Scientist: The target is the growth inhibitor PemK from Pseudonocardiales.

Target sequence: MRRGELWRSPSSIRDRVVLLVTSQTLIDQGVTMLYAVEATADDPGPSLLTIPVLVAGQQHWLNIQRGLTRVYRGNLTESYGMAGPAVLEQLDALLRVALDL

Starting minibinder: MKLSPAEAERYKRIIREIVRALERELERLERNPGAVELSDEAVKAEIDLQELEDEVPLENYPEEVAREYRRAARLLEEARRRIRRARAAA

Folding the sequences together gives this model.
Amino acid sequence: MRRGELWRSPSSIRDRVVLLVTSQTLIDQGVTMLYAVEATADDPGPSLLTIPVLVAGQQHWLNIQRGLTRVYRGNLTESYGMAGPAVLEQLDALLRVALDL
Amino acid sequence: MKLSPAEAERYKRIIREIVRALERELERLERNPGAVELSDEAVKAEIDLQELEDEVPLENYPEEVAREYRRAARLLEEARRRIRRARAAA
């Protein structure tokens, strides 16, 4: 499990795809609550706060405008692998702008 | 967007499970007042409450579902308050 990895996160409420943004140090420590950005298959329309991403070859969108979300580590069932370096670079830049870092 | 009757029943069942998990958490904290972290079960319950409100805002819940949600939220707040007190005393 790595920062920048796309995961399926089913729960009794929602079946989400998420991109992990929690630091690798905390992930390695086994923290139960992870911070992530949701990747949705529904096109949110034009926005400076969205990034296109492929999840198992299917078009999804990361949307930072909805904010970071929390996921229970125990709900992560399937890895779709690392988001590409261009996606991760865009995400890092977008988080800096959105959070005024 | 208001919950359909079927979704309201599903939400009520989910919230009741959350309440039971948080009641178990408060019992755990009573038995171990030195605990400085929520259990994994309580963390999951907190995240489940977030997911419910992310899907449908609380103002769109039928009143009986909203009451159960607010009960779960109060139990979570009490558990967090006990953790904060334990951390301050450590």

Colleague: All structures and binding changes here are computed predictions, not lab measurements.

Scientist: The first mutant is E46L. The binder's E46, in helix 2, lies against the target's R70 and forms a salt bridge with it. Is complex formation predicted to be favoured or disfavoured?

Colleague: Neither; it comes out about the same. Leucine only grazes the target's M33 and R70, so this salt bridge seems dispensable. The starting sequence remains the working design.

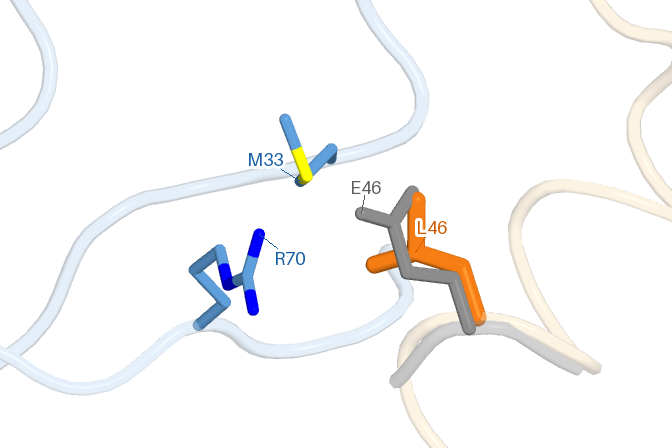
E46L beside the target's M33 and R70, with the old side chain gray, the new one orange and target residues blue. Throughout, dashed lines are the polar contacts of just the one model drawn; some don't hold up in repeat predictions, and the text doesn't count them.

Scientist: In the same helix, K44 rests against the target's Y72. After K44E, how well is the binder expected to bind?

Colleague: Far less well, and the model cannot place it reliably. Lysine can lay its long chain and positive tip over an aromatic ring, which may explain why a shorter, negative side chain is a poor replacement.

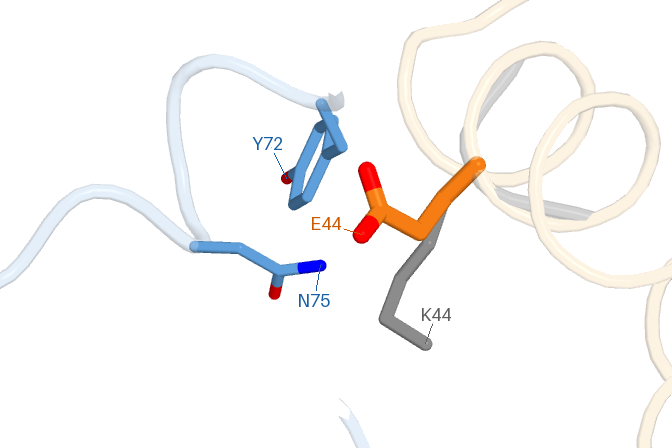
K44E, laid onto the earlier design's pose, with the target's Y72 and N75.

Scientist: I14, in helix 1, touches I13 in a target loop. Explain briefly how I14L changes predicted binding.

Colleague: It erodes binding severely, leaving no dependable picture of the complex. Leucine is just as hydrophobic but branches farther from the backbone, so this spot may need isoleucine's particular shape.

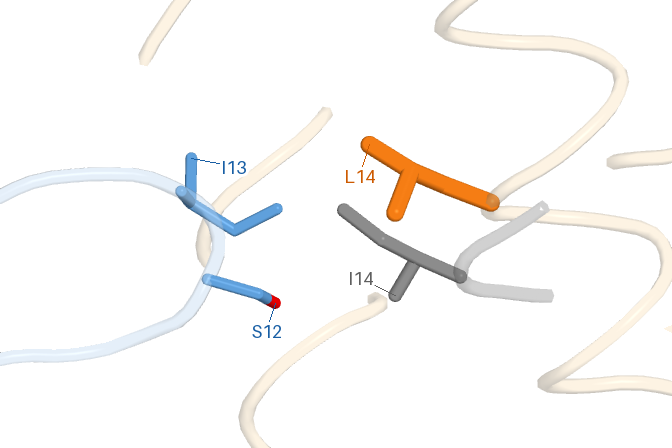
I14L with the target's S12 and I13.

Scientist: Back in helix 2, E55 leans on the target's R14 and makes a salt bridge with it. Should I expect E55H to boost binding?

Colleague: No, expect a decline. The predicted pose becomes uncertain too. Histidine is mostly neutral, so the likely cost is the lost attraction to that arginine.

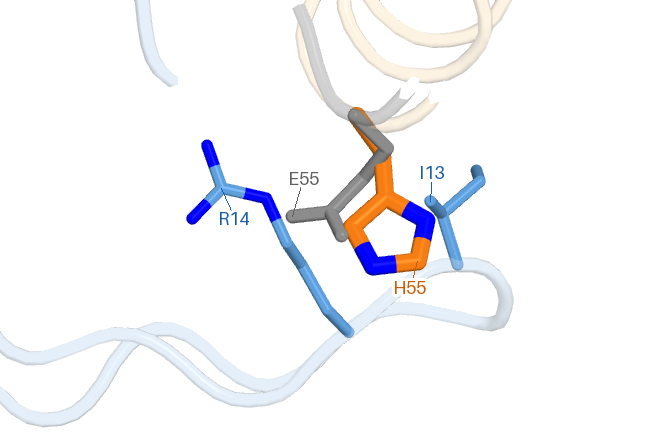
E55H with the target's I13 and R14.

Scientist: Its neighbour D54 only brushes the target's R14 and T69. Say whether D54E raises predicted binding.

Colleague: It does. E54 forms a salt bridge with R14 and a hydrogen bond to T69. The charge is unchanged, so the extra methylene probably brings the carboxylate within reach of both. This mutant becomes the working design.

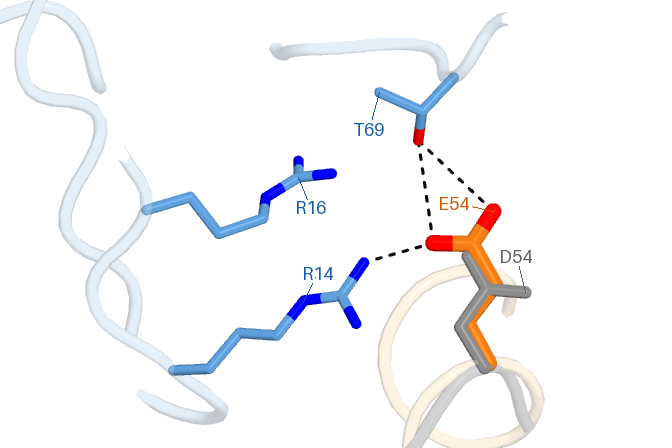
D54E with the target's R14, R16 and T69.

Scientist: Now E54K replaces that glutamate, the partner of R14 and T69. Is this mutant predicted to be the better binder?

Colleague: No, it is predicted to be far worse, with no trustworthy pose. Lysine presumably trades attraction for repulsion beside the target's arginines. Taken together, the variants suggest that position 54 needs negative charge as well as reach.

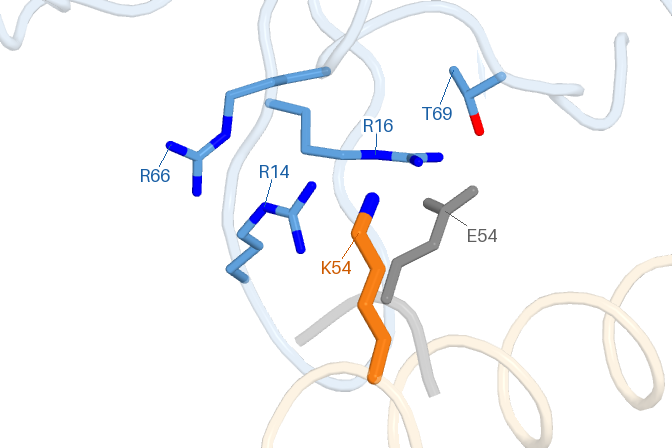
E54K with the target's R14, R16, R66 and T69.

Scientist: The binder's E51, also in helix 2, hydrogen-bonds to the target's S11, touches I13 and R16, and forms a salt bridge with R16. Does the model favour or disfavour complex formation with E51Y?

Colleague: It strongly disfavours it and finds no convincing arrangement. Tyrosine cannot supply the salt bridge, and its ring may be too bulky for a space that suits a carboxylate.

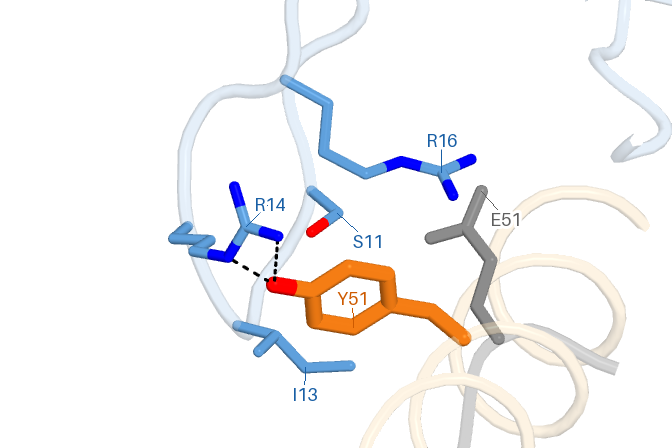
E51Y with the target's S11, I13, R14 and R16.

Scientist: V36 sits in a binder loop and has no lasting contact with the target. How well does the binder bind after V36R?

Colleague: Probably about as well as before. Arginine doesn't engage the target either, which likely explains why so different a side chain is tolerated. The working design keeps valine.

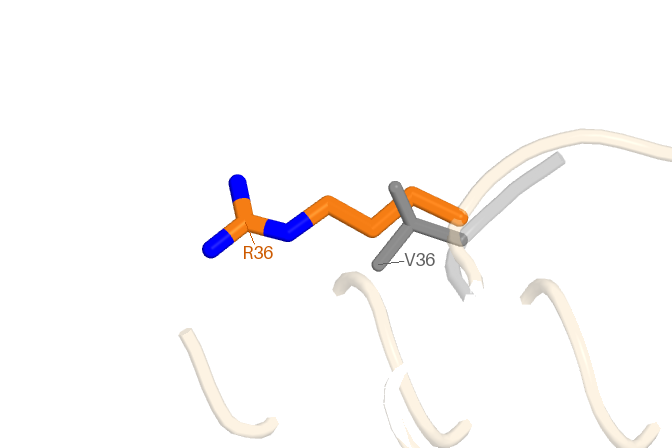
V36R, with no target residue near enough to draw.

Scientist: I15, in helix 1, also makes no regular contact with the target. What does I15F do to predicted binding?

Colleague: It erodes it sharply, and the binder's placement becomes unreliable. Target contacts don't explain this. The larger ring might disturb the packing of the binder's own helices, but that is conjecture.

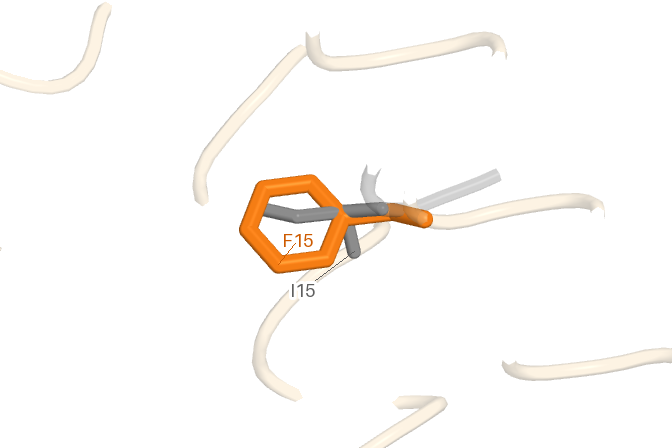
I15F, with no target residue near enough to draw.

Scientist: Return to the binder's I14, which meets the target's I13. Should I expect a boost from I14S?

Colleague: No, expect a steep decline, with no credible pose. Small, polar serine would give up the hydrophobic contact. Since leucine fares badly too, both nonpolar bulk and shape seem to matter here.

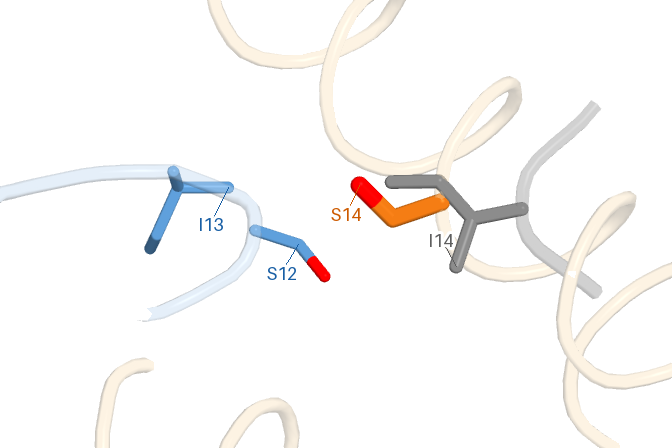
I14S with the target's S12 and I13.

Scientist: L52, in helix 2, lies against that same target I13. Tell me whether L52A raises binding in the model.

Colleague: It doesn't; predicted binding is flat. Alanine still touches I13. The binder's I14 gains contact with the target's S12, and its E55 with I13, while its D48 leaves I13 and its Q50 loses a hydrogen bond to the backbone of R70. Those shifts may balance out. We keep leucine.

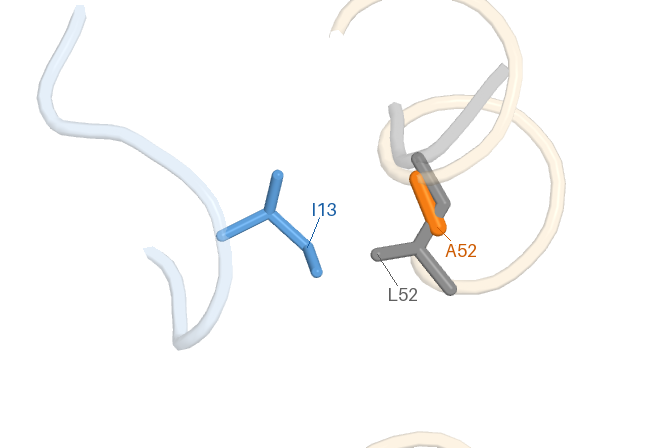
L52A with the target's I13.

Scientist: R80, in helix 3, sits near the target's R70, another positive charge. Is the R80P mutant predicted to bind better?

Colleague: No, it is predicted to bind worse. Proline removes the like-charge pairing and makes no persistent target contact. It also lacks the backbone NH that a helix uses for hydrogen bonding, so distortion of helix 3 may outweigh any electrostatic relief.

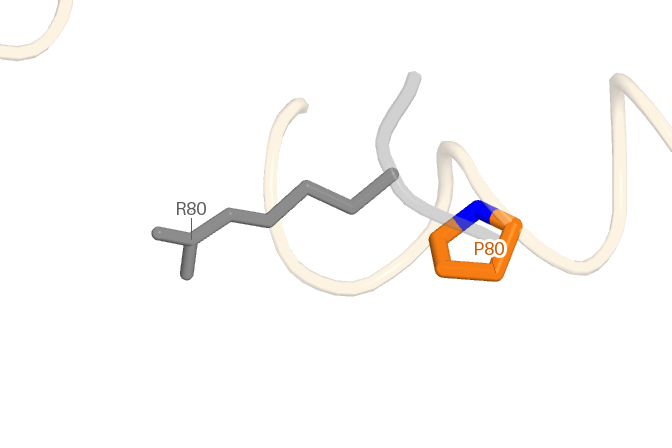
R80P, with the old binder laid onto the new pose and no target residue near enough to draw.

Scientist: L52M is another substitution for the leucine against the target's I13. Is complex formation expected to be favoured or disfavoured?

Colleague: Neither; it is essentially unaffected. Methionine keeps the contact with I13, and the binder's E55 now touches I13 too. With alanine also tolerated, side-chain size seems to matter little here. The working design still carries only D54E.

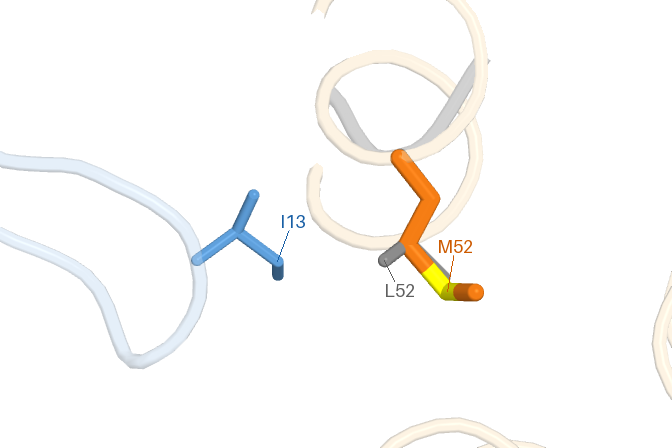
L52M with the target's I13.

Scientist: I47, in helix 2, nestles against the target's strand residues M33, R70, V71 and Y72. After I47V, how well should the binder bind?

Colleague: Probably better than before. Valine keeps R70, V71 and Y72 but lets go of M33, which the binder's E46 now touches. The binder's D40 gains contact with Y72 and loses its hydrogen bond to T32, and its E54 comes near the target's like-charged E38. Trimming a methyl group may let the helix settle more comfortably against the strands. I47V joins D54E in the working design.

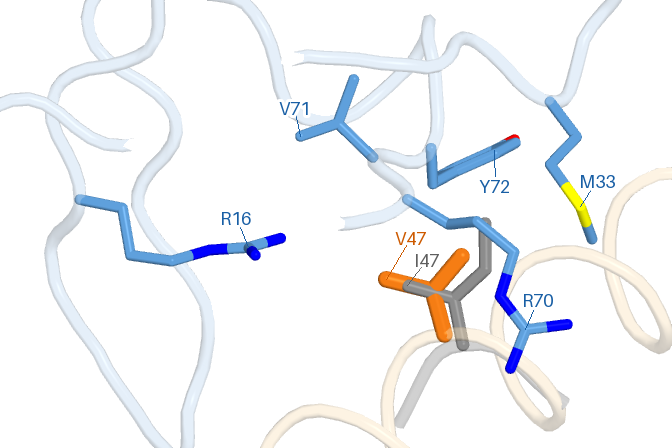
I47V with the target's R16, M33, R70, V71 and Y72.

Scientist: With valine in place, L52 still touches the target's I13. How does L52M change predicted binding on this background?

Colleague: It leaves binding about as it is. Methionine again meets I13, and the binder's E54 is no longer close to the target's E38, with no evident benefit. Position 52 still looks permissive, and leucine stays.

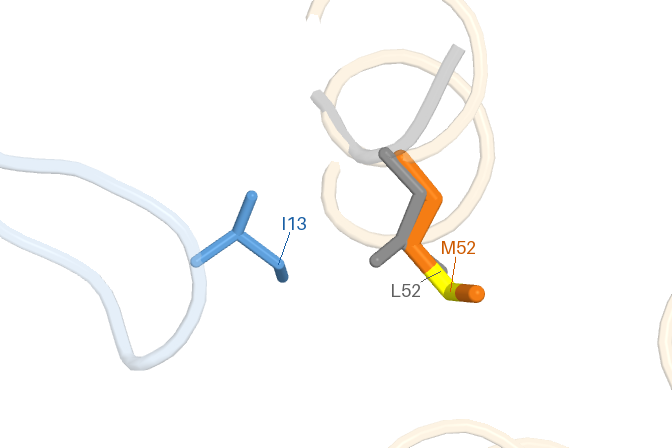
L52M, in the design carrying I47V, with the target's I13.

Scientist: R10, in helix 1, hydrogen-bonds to the backbone of the target's S12. Should I expect R10K to boost binding?

Colleague: No, expect little change. Lysine keeps the positive charge but only skims S12, which suggests that the hydrogen bond contributes little. The substitution is not carried forward.

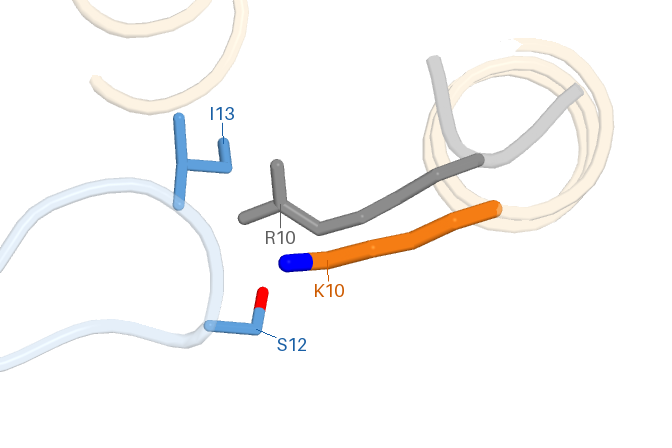
R10K with the target's S12 and I13.

Scientist: Q50, in helix 2, lies against the target's T69 and R70 and hydrogen-bonds to both, including the backbone of R70. Say whether Q50D raises predicted binding.

Colleague: It does. Aspartate exchanges those contacts for a salt bridge with R70. The binder's E51 also gains a salt bridge with the target's R14, while its E54 rests against R14 and is no longer near E38. Another negative charge probably suits this arginine-rich surface better than a neutral amide. Q50D enters the working design.

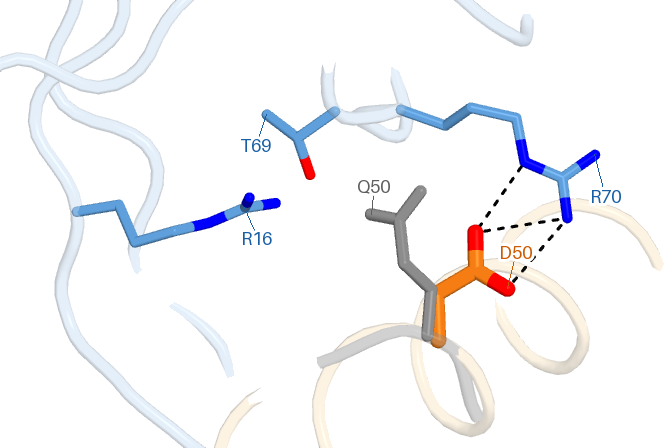
Q50D with the target's R16, T69 and R70.

Scientist: Which design is best overall?

Colleague: The one combining I47V, Q50D and D54E. It is predicted to bind far better than the starting design, and its interface is modelled with confidence.

Final design: MKLSPAEAERYKRIIREIVRALERELERLERNPGAVELSDEAVKAEVDLDELEEEVPLENYPEEVAREYRRAARLLEEARRRIRRARAAA

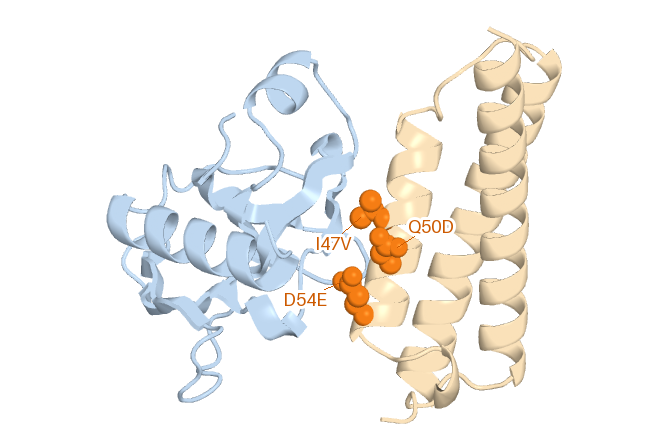
The whole final complex, with the target pale blue, the binder pale orange and side chains that differ from the start as orange spheres.

Scientist: So what does this target want from a binder?

Colleague: The predictions favour an acidic face on helix 2, matched to the target's arginines. The binder's D50 pairs with R70, E51 with R14 and R16, and E54 and E55 with R14. Length counts too: at position 54, glutamate makes bonds to R14 and T69 that aspartate doesn't.

They also favour closely fitted packing. That means valine over isoleucine at binder position 47, against the target's R70, V71 and Y72, along with lysine at 44 beside Y72 and isoleucine at 14 against the target's I13. The binder's D40 and V43 also meet Y72, though neither is varied here. Binder positions 10, 36, 46 and 52 tolerate the substitutions tried, without a predicted gain.

The predictions argue against reversing the charge at binder position 44 or 54, replacing the glutamates at 51 and 55 with rings, and putting leucine or serine at 14. Even where the binder makes little contact with the target, they disfavour phenylalanine at 15 and proline at 80, perhaps because the helices must keep their shape to present the binding face.